Side-chain replacements in a minibinder against an ABM domain-containing protein

The target was an ABM domain-containing protein from Actinomycetes.

Target sequence: MVVFVNKLTLIGAAEDLESRYAKVAEYMRTRPGLVSYVLSRSQKDPSTYYNIAEWTDEESFRAALQEPEFRSRLDRLTGVIKGEPHLTEPVLRYDAAN

Starting binder sequence: ARRRRRRREEEEDEDEIERRLRFLIEYYYEYTDDMWLGYLVDTVYYYYRRLRRAGPEGRRRLLREVEEEIEEALSYLFSLMARRRRR

Predicted complex (target, then binder):
């Protein structure tokens, strides 16, 4: 399992971020291996967002990047945010069971 | 020793890959307003780590894949740099 973290800094309109990110998320939801995702806004600095997504494995994450649909939707975020993507390996993890 | 020329050539190729990767990382932080460059850099690291783990037989194929990904990322970076100069 891997966790993707992208630190996003707003440089355009927040409305554009929310609408265009939703389109990226719509695409990602159809990809094999996506387990969960969240787009969170920093309370201390509202111009900062964190996209956090859990994938079953790195190969599934990389395969999702290969489709032209991903690039097409991602390109519409250029000029709206700055990104600092990091694919990470969990070193400590807890899941509360229901 | 002389029969190890092919091995030394592979080591030189890997050294060049490492130099280009360091150049890519150095400039990446100046262009984080372009979302795609970040994903390209992350993809280069994915193939580079696989190269580092490969056995001798798979290593040559992965060398070509890493070289291709680095060239794509650098080409894209240079296009961003050219656009930035006009501003």

All structures and outcomes described here were predicted, and none rests on measurement.

The first mutant combined Y29L in helix 1, D34E in the following loop, and Y39F and D42P in helix 2. The old residues had no assignable contacts, because the starting binder could not be placed reliably on the target. Against that design, predicted binding was weaker. Placement remained uncertain, so contacts offered no explanation, although proline may have disturbed the helix.

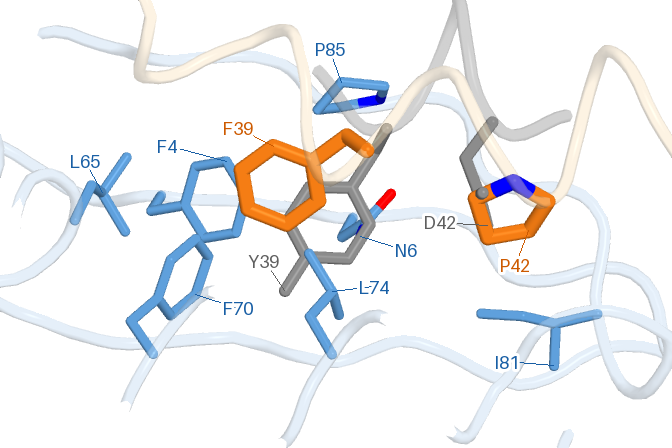
Y39F and D42P near target Phe4, Leu65 and Pro85, with the old binder laid onto the new pose, old side chains gray, new ones orange and target residues blue. Only one of the repeated predictions is pictured each time, with dashes for its possible hydrogen bonds; the discussion ignores those that don't recur across predictions.

The loop replacement D33S was combined with Y46F in helix 2 and Y76L in helix 3, again at positions without known partners. Together they appeared neutral for predicted binding. No dependable binding mode emerged, and the starting design remained the running best.

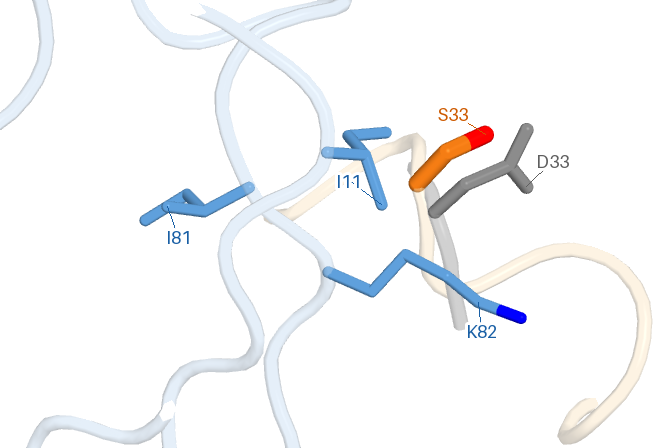
D33S with target Ile11, Ile81 and Lys82.

The next mutant carried T32Y and D34E in the loop, D42E in helix 2 and Y76F in helix 3, where contacts were likewise undefined. After these replacements, the binder was expected to bind about as before. Its position stayed unresolved, and the set was dropped.

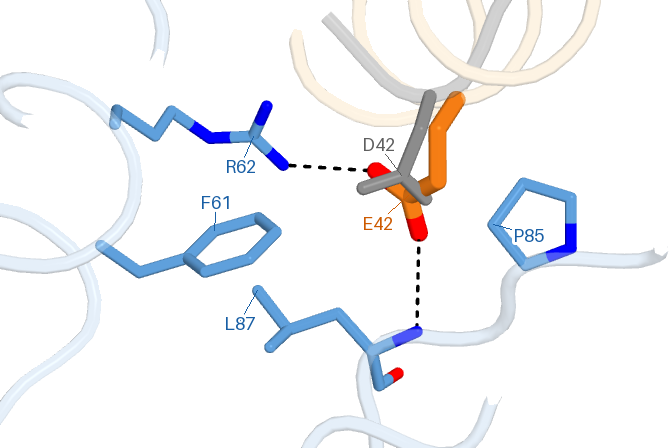
D42E with target Phe61, Arg62, Pro85 and Leu87.

M35Q and Y46F altered two helix 2 residues with no established contacts, exchanging a thioether for an amide and removing a ring hydroxyl. Checked in silico, the pair looked like a large upgrade and became the running best. The binder now adopted a well-defined position. Its Gln35 lay against target Leu74, Leu77 and Ile81 and hydrogen-bonded to the Ile81 backbone, while its Phe46 rested on target Glu58 and Arg62. The amide may have helped fix the orientation, since Y46F had not sufficed in an earlier combination, but neither replacement was tested alone.

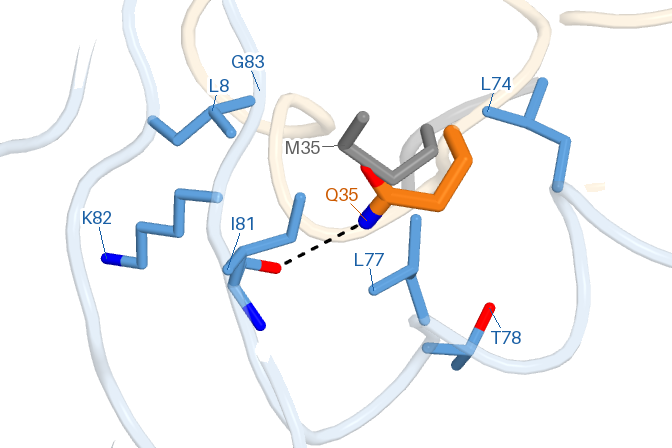
M35Q with target Leu74, Leu77 and Ile81.

D33A changed a loop aspartate that grazed target Thr78, Ile81 and Lys82, and Y47V changed a helix 2 tyrosine that brushed target Arg62. In simulations of the complex, this mutant bound far less favorably than the running best. It could no longer be placed reliably. Such light contacts hardly explained the loss, though valine's low helix propensity may have contributed.

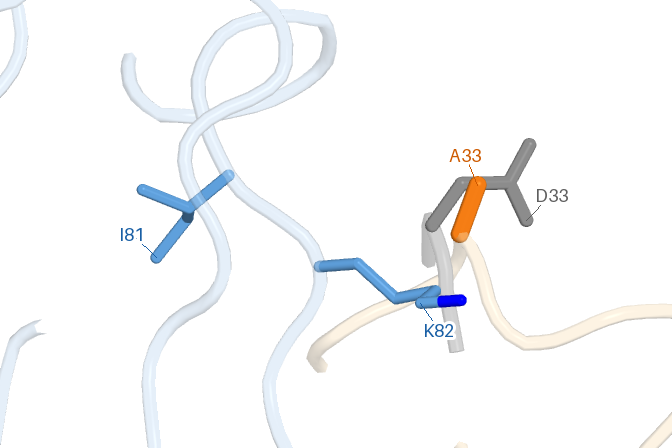
D33A with target Ile81 and Lys82.

Y39L, Y47F and R50E all fell in helix 2. Binder Tyr39 had sat among target Phe4, Phe61, Leu65, Phe70, Leu74 and Pro85 and hydrogen-bonded to Asn6. Binder Tyr47 had skimmed target Arg62, and binder Arg50 had formed salt bridges with target Glu58 and Glu59. Relative to the running best, predicted binding was far weaker. The defined binding mode vanished, plausibly in part because the new glutamate would face acidic target residues.

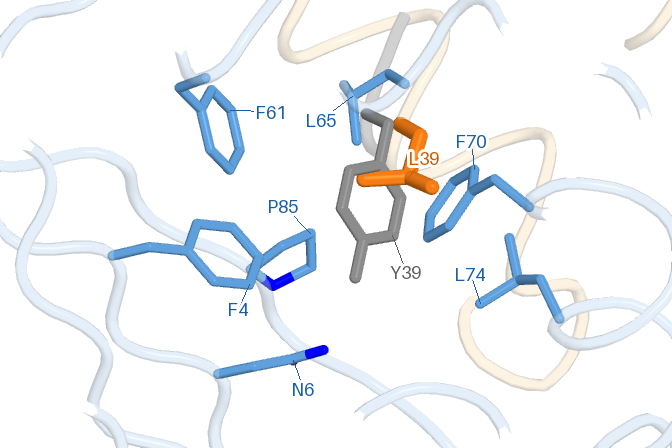
Y39L with target Phe4, Asn6, Phe61 and Leu65.

W36Y and D42A in helix 2 came with M81K in helix 3. Binder Trp36 had touched target Leu65, Phe70 and Arg71, binder Asp42 had met target His86 and hydrogen-bonded to the Leu87 backbone, and the methionine had no lasting partner. Taken together, the replacements appeared to favor binding in the model, and all were carried forward.

The new Tyr36 hydrogen-bonded to the backbone of target Leu65 and contacted Leu65, Arg71 and Leu74, while binder Ala42 fitted against target Pro85 and His86. Binder Gln35 switched its hydrogen bond to target Asn6, and binder Tyr39 switched to target Asn51. An added hydroxyl and a smaller, uncharged side chain may have let the helix seat better, although their contributions were not separated.

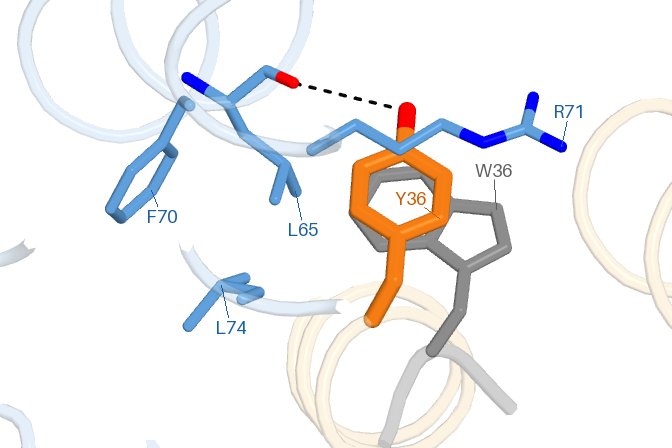
W36Y with target Leu65, Phe70, Arg71 and Leu74.

Y39V, L40F and R53Y in helix 2 were joined by R83K in helix 3. Binder Tyr39 had filled the target's hydrophobic pocket, while its neighbor Leu40 had no steady contact. Binder Arg53 had paired with target Glu89, and binder Arg83 had lain near the like charge of target Arg71. After these changes, the binder was predicted to bind much more loosely. Its Val39 still reached target Phe4, Phe61 and Leu65, but the other new residues found no stable partners. The lost salt bridge and a β-branched residue in the helix were both possible causes.

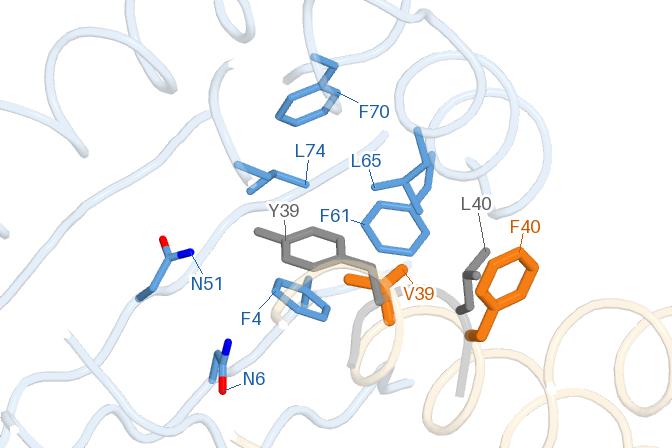
Y39V and L40F with target Phe4, Phe61 and Leu65.

T32S altered a loop residue whose backbone hydrogen-bonded to that of target Gly83, and Y39S removed the ring from the pocket. Checked computationally, the pair looked like a wash and was not kept. The backbone bond survived, as it needed no particular side chain, but binder Ser39 touched only target Leu65. The tyrosine thus seemed less essential than its extensive contacts suggested, so loss of the ring alone was a poor explanation for the earlier setbacks.

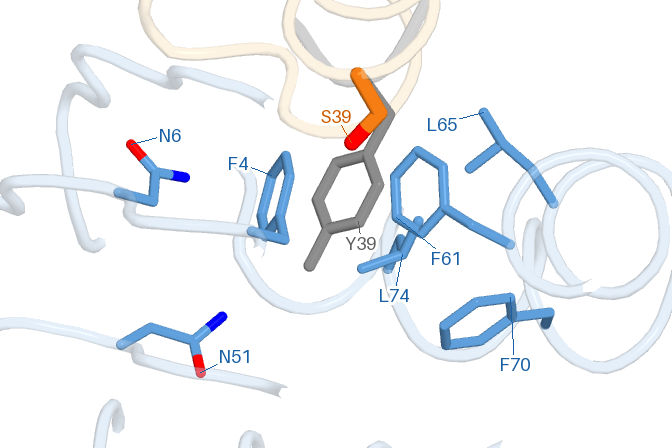
Y39S with target Phe4, Asn51, Phe61 and Leu65.

Y28W in helix 1 accompanied Q35H, L40V and R53H in helix 2. The old tyrosine had grazed target Gly83 and Pro85, and the glutamine had bonded to target Asn6 while lying against Leu74, Leu77 and Ile81. The leucine had no steady partner, and the arginine had paired with target Glu89. The simulated complex was far less favorable than that of the running best. Binder Trp28 made firmer contact, and binder His35 bonded to the backbones of target Leu77 and Ile81. However, the bonds to target Asn6 and Gly83 and the bridge to Glu89 disappeared, which may have outweighed those gains.

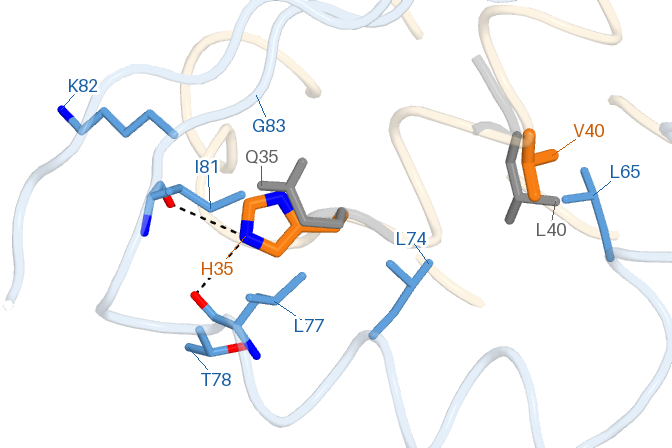
Q35H and L40V with target Leu65, Leu77 and Ile81.

Y28W was tried again, now with Y36W, F46H and Y47I in helix 2. Binder Tyr36 had bonded to the backbone of target Leu65, binder Phe46 had covered target Val2, Glu58, Leu87 and Glu89, and binder Tyr47 had met target Glu58 and Arg62. Compared with the running best, computed binding was far weaker. Binder Trp36 lacked the backbone bond, and binder Ile47 kept only target Arg62. The histidine hydrogen-bonded to target Glu58 but lost Val2 and Glu89, suggesting that a new polar bond did not repay the reduced packing.

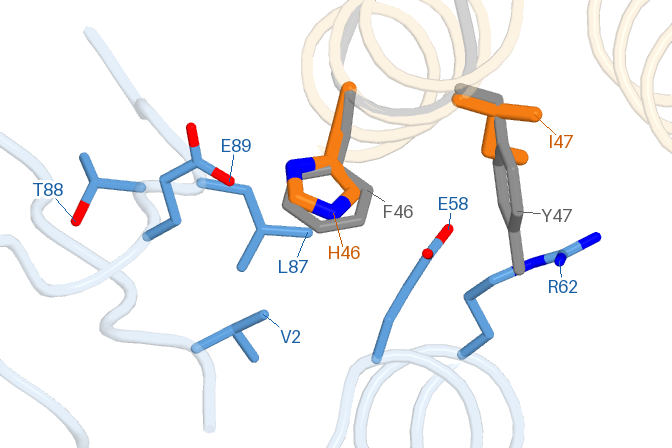
F46H and Y47I with target Val2, Glu58, Arg62 and Leu87.

In helix 3, E69D shortened a glutamate paired with target Arg62, and Y76F trimmed a tyrosine resting on target Arg71. As a pair, they appeared binding-neutral in the prediction and were not adopted. Both interactions persisted, probably because the charge and the ring were preserved.

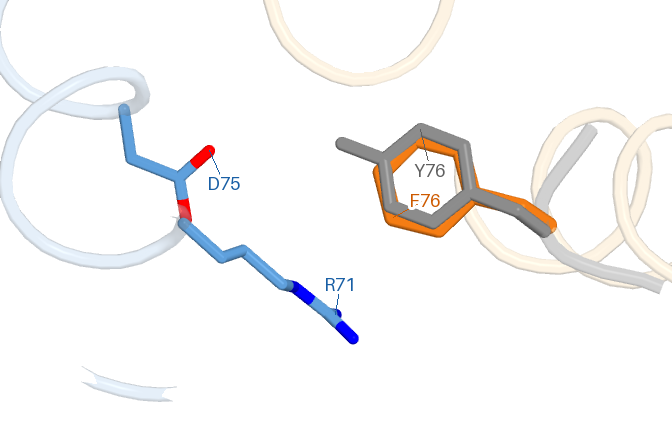
Y76F with target Arg71 and Asp75.

Q35M, G38Q, T43W and F46D ran along helix 2. The old glutamine had bonded to target Asn6, and the phenylalanine had covered the patch around target Val2 and Leu87. The glycine had lightly touched target Pro85, as the threonine had target Phe61, Leu65 and Leu87. After these replacements, the binder was expected to bind far more loosely. No reliable placement remained. Crowding at two formerly small residues, or an aspartate facing target Glu58 and Glu89, could have been responsible.

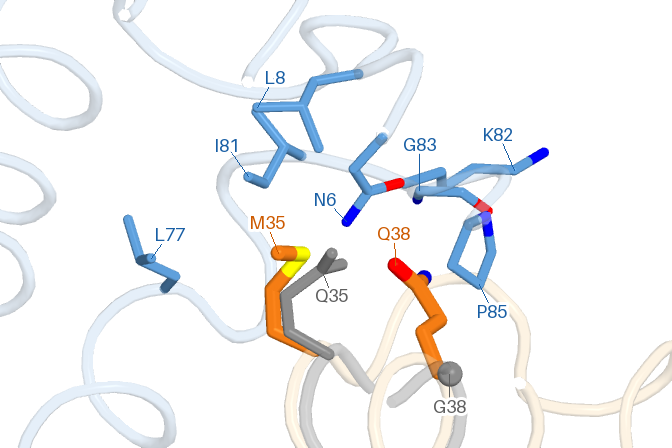
Q35M and G38Q with target Asn6, Ile81 and Pro85.

F46L and R50M replaced the same helix 2 phenylalanine and an arginine paired with target Glu58. Assessed in silico, the mutant looked like a downgrade. Binder Leu46 retained target Glu58 and Leu87 but lost Val2 and Glu89, and binder Met50 touched target Glu58 without offsetting its charge. Both reduced coverage and the missing salt bridge may have mattered.

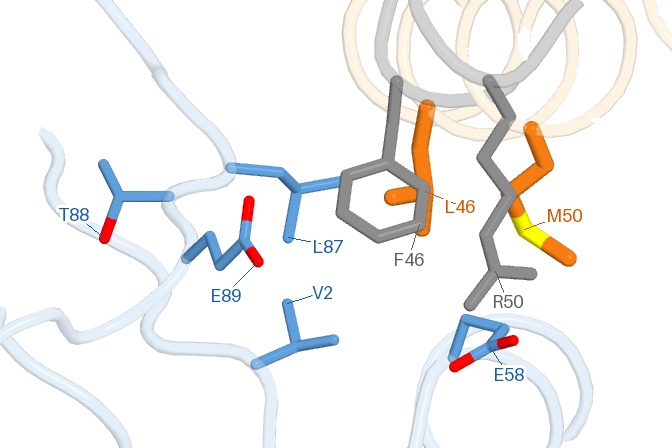
F46L and R50M with target Val2, Glu58, Leu87 and Glu89.

G38L, Y39E and F46Y in helix 2 were combined with R83E in helix 3. The old residues had faced, respectively, the target's Pro85, its hydrophobic pocket, its Val2 and Leu87 patch, and its Arg71. In simulations, this mutant bound far less favorably than the running best. Its position became uncertain, leaving no contacts to interpret. Burying a carboxylate in the pocket and crowding target Pro85 were plausible costs.

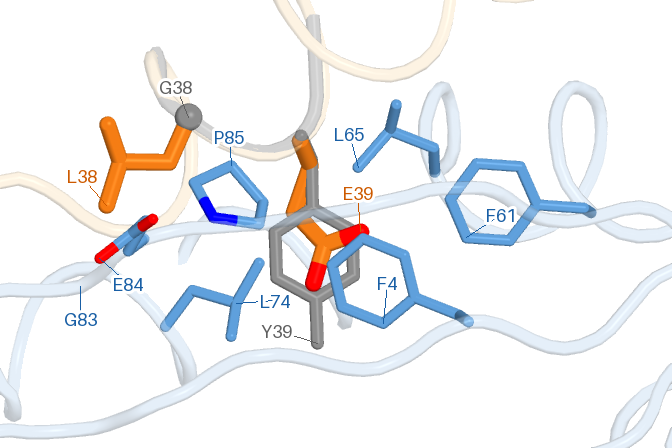
Y39E and G38L with target Phe4, Phe61, Leu65 and Pro85.

F23Y and I25E in helix 1 came with E69T and S79E in helix 3. Of the old residues, only binder Glu69 had a steady contact, its salt bridge to target Arg62. Against the running best, predicted binding was stronger, and all four were kept. Binder Glu79 formed a salt bridge with target Arg71. Binder Thr69 leaned on target Arg62, which gained binder Glu65 as a partner. Better charge matching was a likely reason, although the helix 1 replacements, still without lasting contacts, could have acted indirectly.

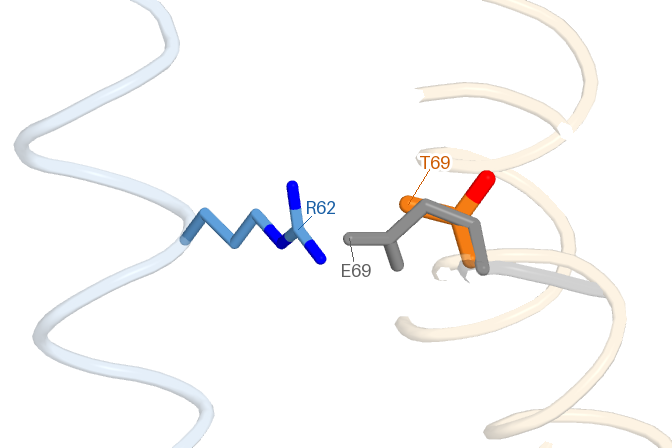
E69T with target Arg62.

E26R changed a helix 1 residue with no steady target contact, and Y39S again removed the pocket tyrosine that bonded to target Asn51. Together they appeared to leave predicted binding about the same, and neither was kept. Binder Arg26 found no partner, and binder Ser39 touched only target Leu65. The contacts again did not explain why serine was tolerated.

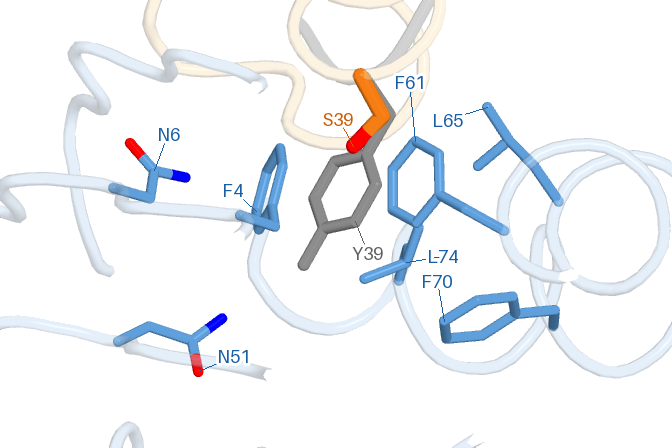
Y39S with target Asn51, Leu65, Phe70 and Leu74.

The best design overall carried F23Y, I25E, M35Q, W36Y, D42A, Y46F, E69T, S79E and M81K. It was predicted to bind far better than the starting design, with a confidently modelled interface.

Final binder sequence: ARRRRRRREEEEDEDEIERRLRYLEEYYYEYTDDQYLGYLVATVYFYYRRLRRAGPEGRRRLLREVEETIEEALSYLFELKARRRRR

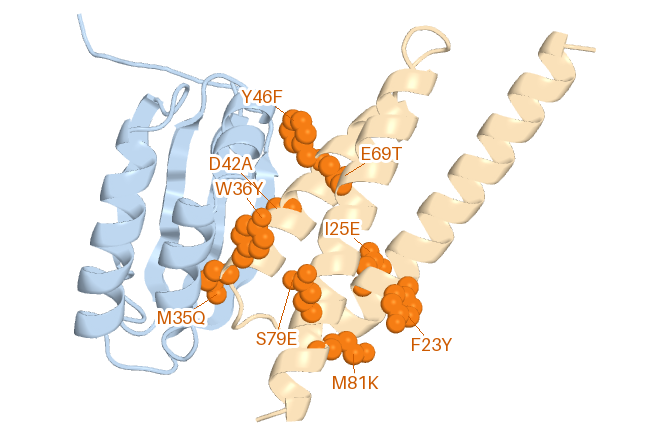
The final complex, with the target pale blue, the binder pale orange and side chains that differ from the start as orange spheres.

For this target, the predictions favored an interface built on helix 2, although every preference was inferred from grouped replacements. They favored glutamine at binder position 35 against target Leu74, Leu77 and Ile81, tyrosine at 36 to bond with the backbone of target Leu65, a small alanine at 42 beside target Pro85 and His86, and phenylalanine at 46 over target Val2 and Leu87. Binder Tyr39 occupied the hydrophobic pocket, but serine served about as well. Around this core, the favored design kept a loop backbone bond to target Gly83, set binder Arg50 and Arg53 against the acidic patch of target Glu58 and Glu89, and offered helix 3 glutamates at 65, 68 and 72 to target Arg62 and at 79 to target Arg71.

The predictions disfavored combinations that removed either of those binder arginines, put an acid at 39 or 46, shrank the side chain at 46, enlarged those at 38 or 43, or introduced proline or valine into helix 2.